# Mutating a minibinder against a CdiI immunity protein domain

The target is a CdiI immunity protein domain-containing protein, possibly a single domain of it.

Target: MTVPTYSVADRFASWERLICRLEPGWDGDDFYPISAYDNDLDSRDALDQVMRALPEEANEGPLGQLLARLDTRFRAATVPDPELSLRPWVRPTTERPEEELGEWWKRKPVRVPWPE

Starting design: SLLKNLLLEIYRKMGSPFKFMVMFRDFIYHIFGKDVFSKVKEKLAEYIEKADNMSEKDIEKAIDQILSLLPDEVKKKEKKAIKALKKFLKMLQ

Computed backbone of the complex, before any changes:
């Protein structure tokens, strides 16, 4: 039994999928539960590791620019969540001290995309 | 059963007991509705709270217990449930 291998492109698609659902004007009707949101946040952790494994100039290249644009959209659709209020339902697969967590774990959507 | 085996396959792809149990909660609500969900809500909450300490064997037992608490009307929705889980599994690709 093995976990499927996800490409960098798959990780970017998951991150954009989350962001699109947070933004005003999203009109899709697919099932997007809080667990899907949670899973897509893990994809952002994976992208963080990808960028750290690449040469530093990659941060200024096409991948880094795309990630920065997506992160900007995410920040615009969320607010800081210093109380980590989503933790009953949303937690990184790899737990770390709060100060080591990416900011995406420490923010919450302005408009929640999941039912209930 | 097919439903149990599919749930275990999803667990293995998610790689997190906590994330799987939250998905399982959402799945029960979405497919079987709030009346059915209310019958298992408390047990699901217990499993979610301790999920970080659950092995795959513990997950399998949790699936068995939750499914055993569902009323007979689950049989009427089994085809819908399997279809929804296969779609979710594909999304995890």
């Amino acid at each position: 039994m093995t976990v499927p291998t996800y490409s960098v492109a798959d990780r970017f698609a998951s991150w954009e999928r989350l962001i699109c659902r947070l933004e005003p004007g999203w009109d899709g009707d697919d099932f997007y539960p809080i667990s899907a949101y949670d899973n897509d946040l893990d994809s952002r952790d994976a992208l963080d590791q990808v960028m750290r494994a690449l040469p530093e100039e990659a941060n200024e290249g096409p991948l880094g620019q795309l990630l920065a644009r997506l992160d900007t959209r995410f920040r615009a659709a969320t607010v800081p969540d210093p109380e980590l209020s989503l933790r009953p339902w949303v937690r990184p697969t790899t737990e770390r001290p709060e100060e080591e967590l990416g900011e995406w774990w420490k923010r919450k959507p302005v408009r929640v995309p999941w039912p209930e | 059963s097919l439903l149990k085996n599919l749930l275990l396959e999803i667990y293995r792809k998610m790689g997190s007991p906590f994330k799987f149990m939250v998905m399982f909660r959402d799945f029960i609500y979405h497919i079987f509705g709030k009346d059915v969900f209310s019958k298992v809500k408390e047990k699901l909450a217990e499993y979610i709270e301790k999920a970080d300490n659950m092995s795959e064997k513990d997950i399998e037992k949790a699936i068995d217990q939750i499914l055993s608490l569902l009323p007979d009307e689950v049989k009427k929705k089994e085809k819908k449930a399997i279809k929804a889980l296969k779609k979710f599994l594909k999304m995890l690709q």

Nothing is measured in a lab: structures and outcomes alike are computer predictions. A script picks the mutations and applies them to the best design so far, the parent sequence. Residues belong to the binder unless marked as the target's.

The 93-residue starting design meets the target mainly through helix 2. Phe18 lies against the target loop from Pro88 to Arg91, and Val22, Arg25 and helix 3's Ile48 gather around target Trp89. Lys19 forms salt bridges with target Asp38 and Asp42, as Asp52 does with target Arg91. Farther along, Asp26 rests on target Pro33 and His30 on target Phe31.

## Candidate 1: p.Phe18Met + p.Tyr29His

Phe18 packs against target Pro88, Trp89, Val90 and Arg91, while Tyr29 only grazes target Glu116. The pair is predicted to be harmful, and the parent stays. No reliable binding pose emerges. Flexible methionine may cover the loop less well than a flat ring, though His29 could also contribute.

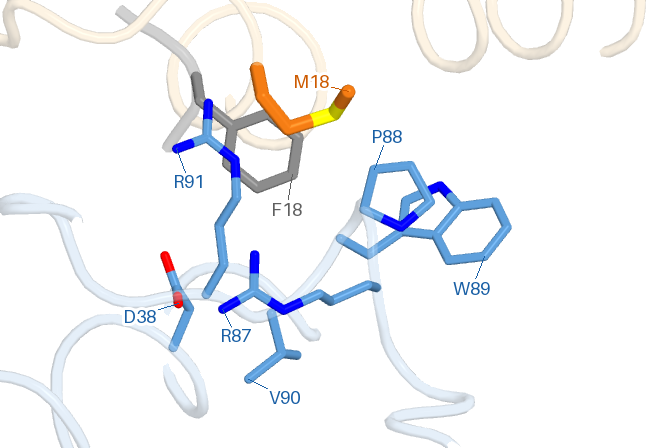
p.Phe18Met beside target Pro88 to Arg91, with the old side chain gray, the new one orange and target residues blue. Throughout, dashed lines are the polar contacts of just the one model drawn; the text follows the consensus of the predictions, so the two can differ.

## Candidate 2: p.Met14His + p.Met91Phe

Met14, in a loop, has no lasting target contact, and Met91, in helix 6, brushes target Arg17 and Ala36. Computed binding goes up sharply, making this the parent sequence.

His14 packs against and hydrogen-bonds to target Ser35, and Phe91 lies on target Arg17 and Tyr32. Arg25 leaves target Trp89 for the backbone of target Pro115, while Lys19 trades its hydrogen bond with target Arg91 for one with target Asn39. Both mutated positions now engage the target, which may explain the gain, but their shares cannot be separated.

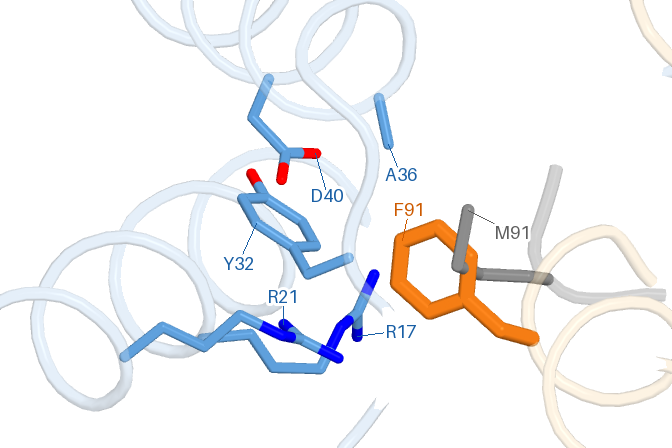
p.Met91Phe near target Arg17, Tyr32 and Ala36.

## Candidate 3: p.Phe27Leu + p.Phe88Met + p.Phe91Tyr

Phe27 touches target Phe31, Phe88 covers target Phe31, Pro33 and Ala36, and Phe91 meets target Arg17 and Tyr32. The candidate ranks far lower and is dropped. Its placement is uncertain, perhaps because removing two rings weakens the hydrophobic packing around target Phe31.

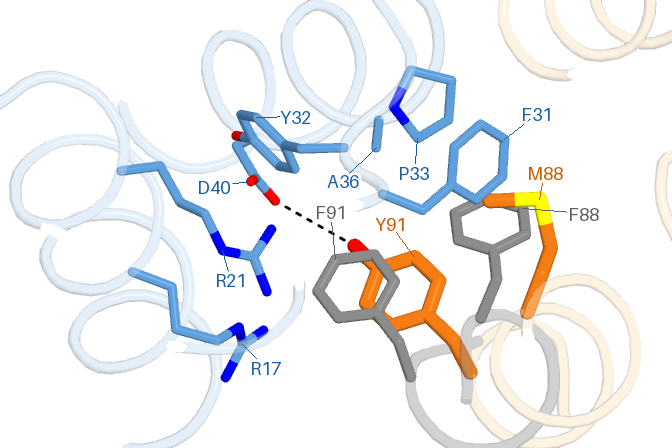
p.Phe91Tyr and p.Phe88Met near target Arg17, Phe31, Tyr32 and Pro33.

## Candidate 4: p.Met23Asn + p.Phe91Met

Met23 rests on target Phe31 and Pro33, and Phe91 on target Arg17 and Tyr32. Computed binding falls steeply, so the parent is kept. The model finds no convincing pose. Short, polar asparagine probably suits that nonpolar patch poorly, although its effect is not isolated.

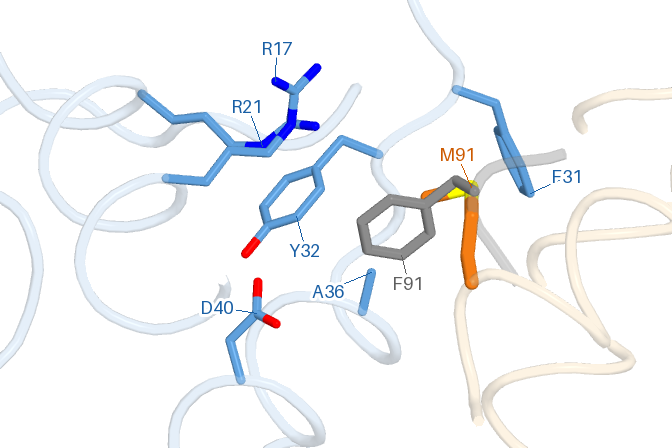
p.Phe91Met near target Arg17, Phe31 and Tyr32.

## Candidate 5: p.Val22Asn + p.Phe91Met

Val22 packs on target Trp89, and Phe91 again starts on target Arg17 and Tyr32. This combination is predicted to be very harmful and is set aside. No dependable pose results. The starting design docks with Met91, so suspicion falls on Asn22, a polar amide placed at a nonpolar contact.

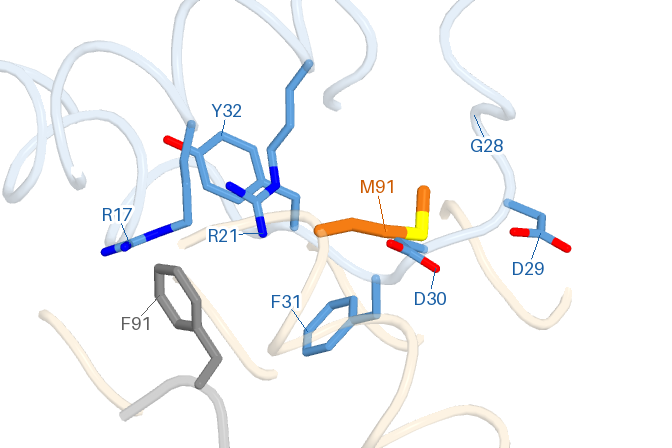
p.Phe91Met, overlaid on the parent's pose, near target Arg17, Phe31 and Tyr32.

## Candidate 6: p.Val22Ile + p.Asp26Ile

Val22 adjoins target Trp89, while Asp26 touches target Pro33 and hydrogen-bonds to the backbone of target Ile34. The parent stays, as the candidate ranks far below it. The binder cannot be placed with confidence. Ile26 cannot supply the side-chain hydrogen bond, and extra bulk at 22 may add crowding.

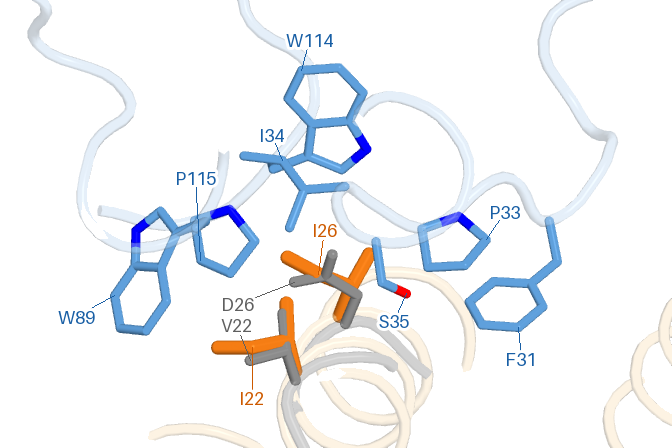
p.Asp26Ile and p.Val22Ile, overlaid on the parent's pose, near target Pro33, Ile34, Ser35 and Trp89.

## Candidate 7: p.Lys41Phe + p.Phe91Tyr

Lys41, in helix 3, skims target Glu116, and Phe91 sits on target Arg17 and Tyr32. Computed binding goes down a long way, and neither mutation is kept.

Phe41 finds no stable partner. Tyr91 moves onto target Ala36 and Asn39, hydrogen-bonding to target Asp40 and the Ala36 backbone. Meanwhile, His14 stops packing on target Ser35 and Arg25 releases target Pro115. The new hydrogen bonds apparently do not make up for these losses.

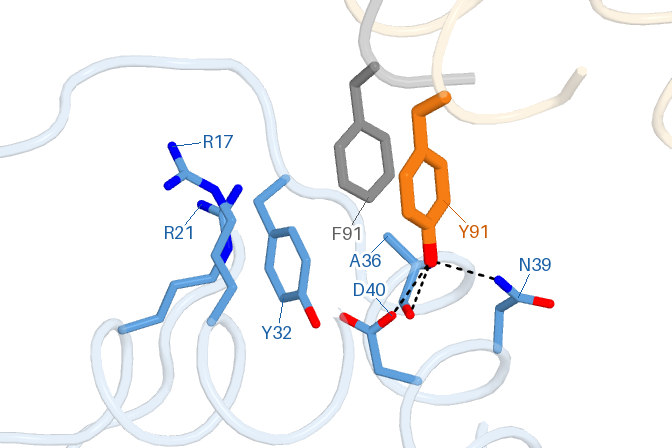
p.Phe91Tyr among target Arg17, Tyr32, Ala36, Asn39 and Asp40.

## Candidate 8: p.Arg25Leu + p.Phe27Tyr

Arg25 packs on target Pro115 and hydrogen-bonds to the backbone there and at target Glu116. Phe27 contacts target Phe31. The mutations are predicted to be strongly harmful and are discarded. The pose is unresolved. Leucine lacks arginine's reach and hydrogen-bond donors, which probably matter at the target's C-terminus, and Tyr27 adds a hydroxyl at a nonpolar contact.

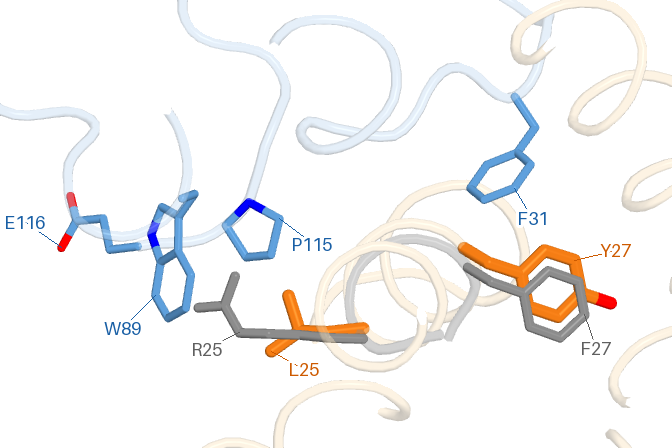
p.Arg25Leu and p.Phe27Tyr, overlaid on the parent's pose, near target Phe31, Pro115 and Glu116.

## Candidate 9: p.Met23Glu + p.Arg25Lys

Met23 lies over target Phe31 and Pro33, and Arg25 holds target Pro115 and Glu116. This candidate ranks much lower, leaving the parent in place.

The binder shifts: Glu23 only brushes target Ser35, and Lys25 lies against target Ile34 and Trp89. Asp26 gains hydrogen bonds to target Ser35, but His14 loses that residue and Phe18 loses target Trp89. A carboxylate likely suits the nonpolar patch badly, and lysine may not reproduce arginine's hydrogen bonding despite sharing its charge.

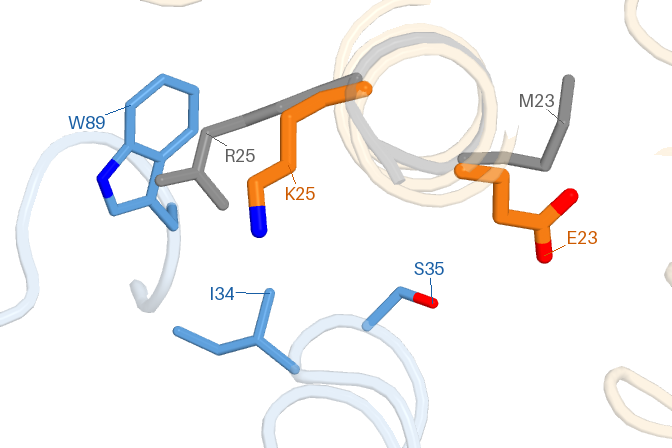
p.Arg25Lys and p.Met23Glu near target Ile34, Ser35 and Trp89, with the parent overlaid on the candidate's pose.

## Candidate 10: p.Arg25Tyr + p.Phe27Met

Arg25 reaches the backbone of target Pro115 and Glu116, while Phe27 meets target Phe31. Computed binding drops heavily, and the parent carries on. No trustworthy pose appears. Tyrosine may be another poor substitute for arginine's guanidinium group, but the ring lost at 27 could matter too.

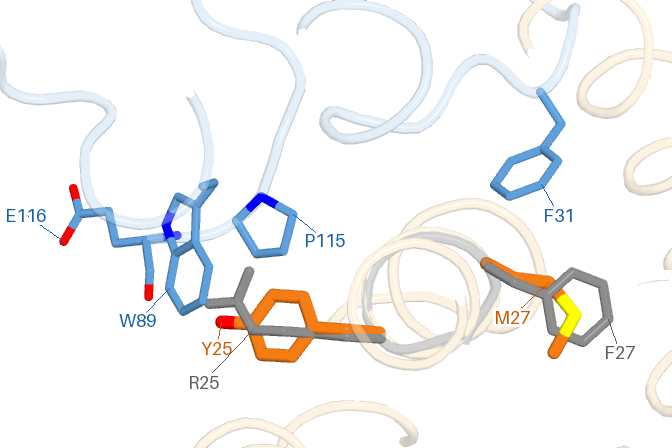
p.Arg25Tyr and p.Phe27Met, overlaid on the parent's pose, near target Phe31, Pro115 and Glu116.

## Candidate 11: p.Ile48Val + p.Phe91Met

Ile48 packs on target Trp89, and Phe91 on target Arg17 and Tyr32. Together the mutations are predicted to be helpful, and they enter the parent sequence.

The pose shifts, with Val48 still on target Trp89 and Met91 now on target Phe31. Arg25 returns to target Trp89, and Lys19 gives up target Asn39 for target Thr93 and the Arg91 backbone. His14 leaves target Ser35. The smaller valine may let the binder settle more closely around the tryptophan. Since Met91 is tolerated here, the asparagines look more responsible for the losses in candidates 4 and 5.

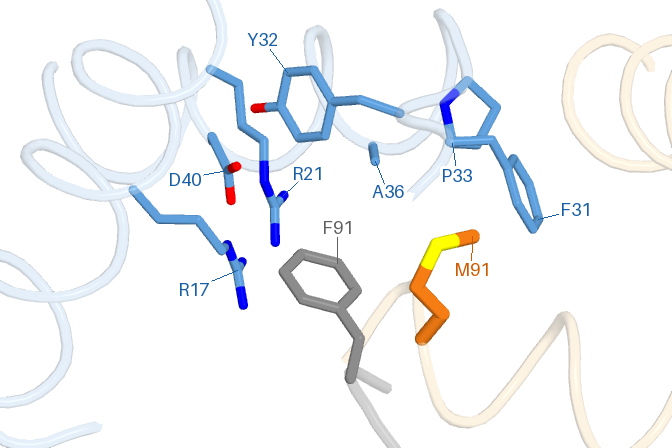
p.Phe91Met near target Arg17, Phe31, Tyr32 and Pro33.

## Candidate 12: p.Phe18Trp + p.Asp26Asn + p.Met91Gln

Phe18 contacts target Pro88, Trp89 and Arg91, and Met91 contacts target Phe31. Asp26 rests on target Pro33 and hydrogen-bonds to both the side chain and backbone of target Ser35. The candidate ranks far lower and goes no further.

Its docking is uncertain. Tryptophan may be too large for the loop, asparagine is a weaker hydrogen-bond acceptor than aspartate, and glutamine brings polarity to an aromatic contact. Any of these could be responsible.

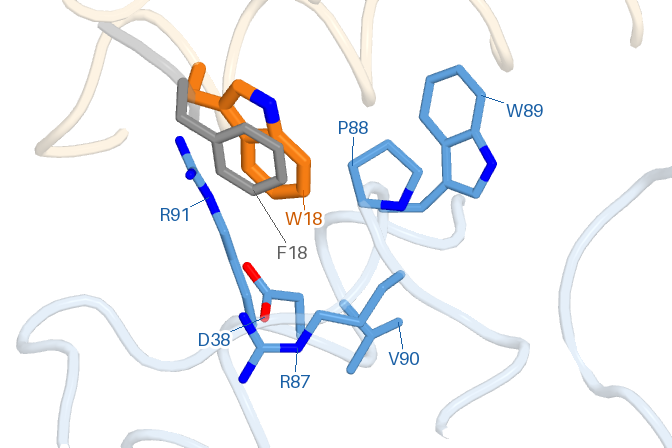
p.Phe18Trp beside target Pro88, Trp89, Val90 and Arg91.

## Candidate 13: p.His14Met + p.Gly15Lys + p.His30Phe

Loop residues His14 and Gly15 have no persistent target contact, while His30 packs on target Phe31. Computed binding goes up, and all three mutations are carried forward.

Met14 and Lys15 also stay clear of the target. Phe30 keeps the contact with target Phe31, and Tyr29 joins it. Gln93 reaches target Tyr6, while Val22 leaves target Trp89 and Phe88 leaves target Pro33. A more hydrophobic ring against target Phe31 is a plausible cause, though the loop changes may help indirectly.

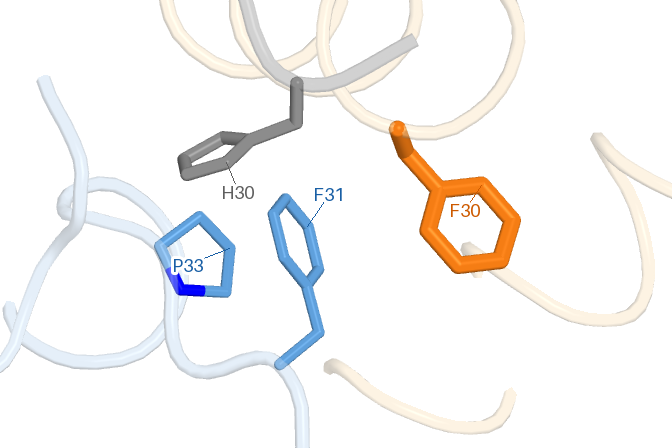
p.His30Phe beside target Phe31 and Pro33.

## Candidate 14: p.Lys15Pro + p.Asp26Ser

Lys15 has no regular partner on the target, whereas Asp26 touches target Pro33 and hydrogen-bonds to target Ser35. The prediction is one of substantial harm, so the parent stands.

Pro15 remains out of contact, and Ser26 only skims target Phe31, Pro33 and Pro115. In the shifted pose, Val22 and Met23 gain packing, but Lys19 loses its salt bridge to target Asp42 and Phe18 loses target Arg91. Serine seems too short to replace aspartate, and proline may also constrain the loop.

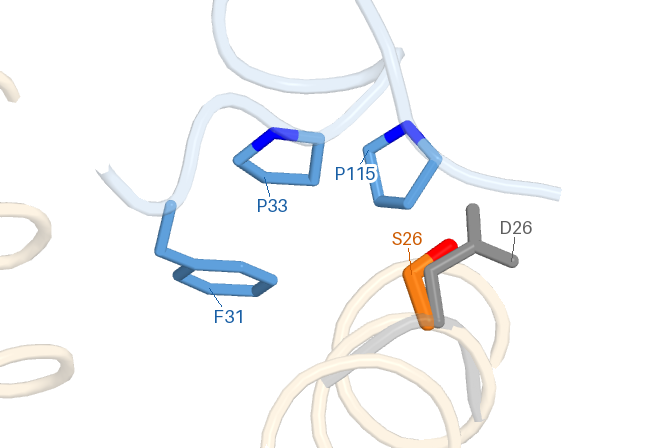
p.Asp26Ser near target Phe31, Pro33 and Pro115, with the parent overlaid on the candidate's pose.

## Candidate 15: p.Leu6Lys + p.Lys41Glu

Leu6, in helix 1, grazes target Met1, and Lys41 now forms a salt bridge with target Glu116. Ranking far lower, the candidate is rejected.

Neither new residue holds a target contact. The binder moves, separating Lys13 from target Met1, Leu92 from target Asn39 and Gln93 from target Tyr6. Glu41 probably repels the target's acidic C-terminus, while Lys6 may disturb helix 1.

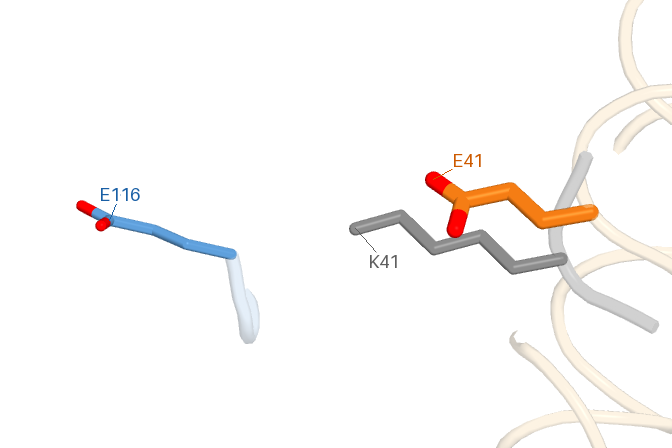
p.Lys41Glu and target Glu116.

## Candidate 16: p.Lys13Gly + p.Asp26Glu + p.Phe30Met

Lys13 packs on target Met1, Asp26 engages target Pro33 and Ser35, and Phe30 lies on target Phe31. Computed binding declines severely, and the parent is retained. No pose is well supported. Glutamate keeps the charge but may overshoot target Ser35, although losing the ring at 30 or loosening helix 1 with glycine could also explain the result.

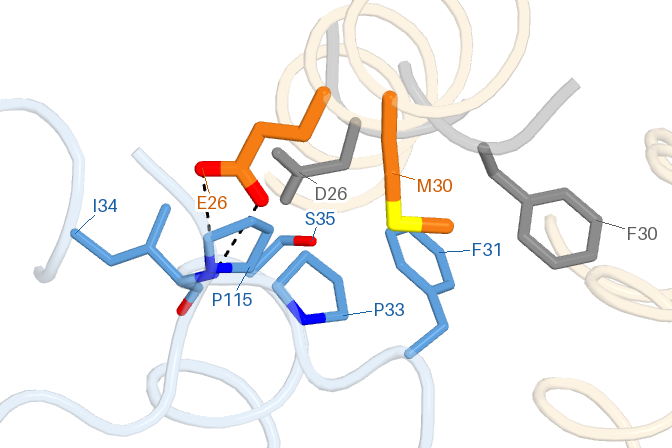
p.Asp26Glu and p.Phe30Met near target Phe31, Pro33 and Ser35.

## Candidate 17: p.Lys41Asp + p.Ala45Ile + p.Leu92Asp

Lys41 pairs with target Glu116, and Ala45 lightly touches target Trp89. Leu92 packs on target Ala36, its backbone hydrogen-bonding to target Arg17 and Asn39. The set is predicted to be very harmful and is not adopted.

The model offers no credible placement. Asp41 would oppose target Glu116, Ile45 may crowd target Trp89, and Asp92 puts charge at a nonpolar contact, so no single cause stands out.

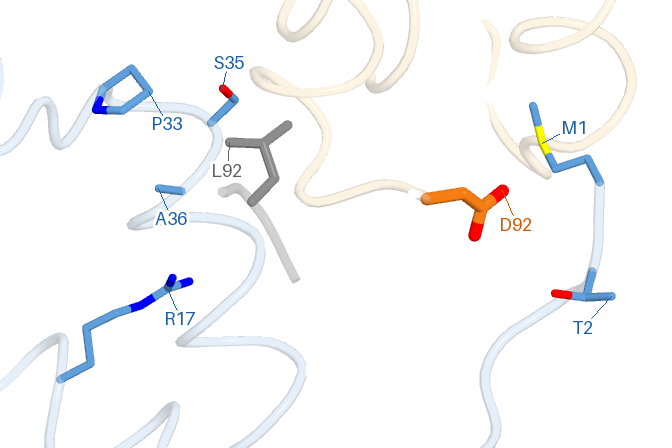
p.Leu92Asp, overlaid on the parent's pose, near target Arg17, Ser35 and Ala36.

## The best design

Candidate 13 is the best overall, ranking far above the start with a confidently predicted interface. Positions 14 and 91 have returned to methionine, so the net change is p.Gly15Lys + p.His30Phe + p.Ile48Val.

Final design: SLLKNLLLEIYRKMKSPFKFMVMFRDFIYFIFGKDVFSKVKEKLAEYVEKADNMSEKDIEKAIDQILSLLPDEVKKKEKKAIKALKKFLKMLQ

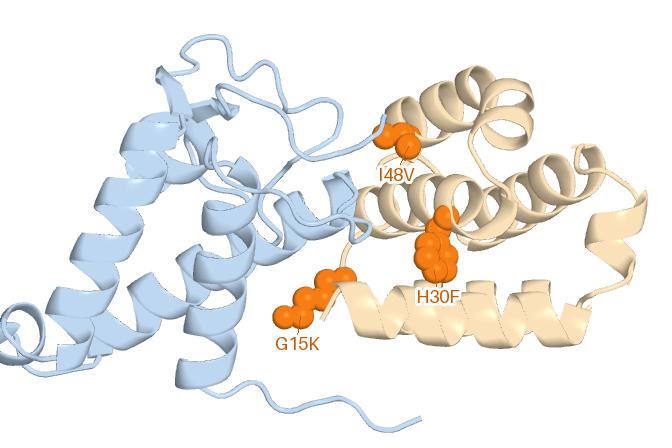
The final complex, with the target pale blue, the binder pale orange and side chains that differ from the start as orange spheres.

## What this target wants

Because mutations are tested in groups, these preferences are inferences. The predictions favor nonpolar packing at two sites. The loop around target Trp89 takes phenylalanine at 18 and a compact valine at 48. Target Phe31 takes an aromatic cluster of Tyr29, Phe30 and Phe88, joined by methionine at 91, a position where phenylalanine also serves in a different pose. Nearby, Val22 and Leu92 pack on target Ser35 and Ala36, respectively.

The predictions also favor specific polar partners. Aspartate at 26 hydrogen-bonds to target Ser35, and every candidate replacing it ranks far lower. Arginine at 25 spans target Trp89 and the Glu116 backbone. Lys19 pairs with target Asp38 and Asp42, Lys41 with target Glu116, and Asp52 with target Arg91.

The models suggest avoiding polar replacements at 22, 23 and 92, acidic residues at 41, tyrosine at 91, and substitutions for Phe18 or Phe27. Even conservative swaps at 25 and 26 accompany large predicted losses, and a new hydrogen bond is no sure gain when established contacts give way.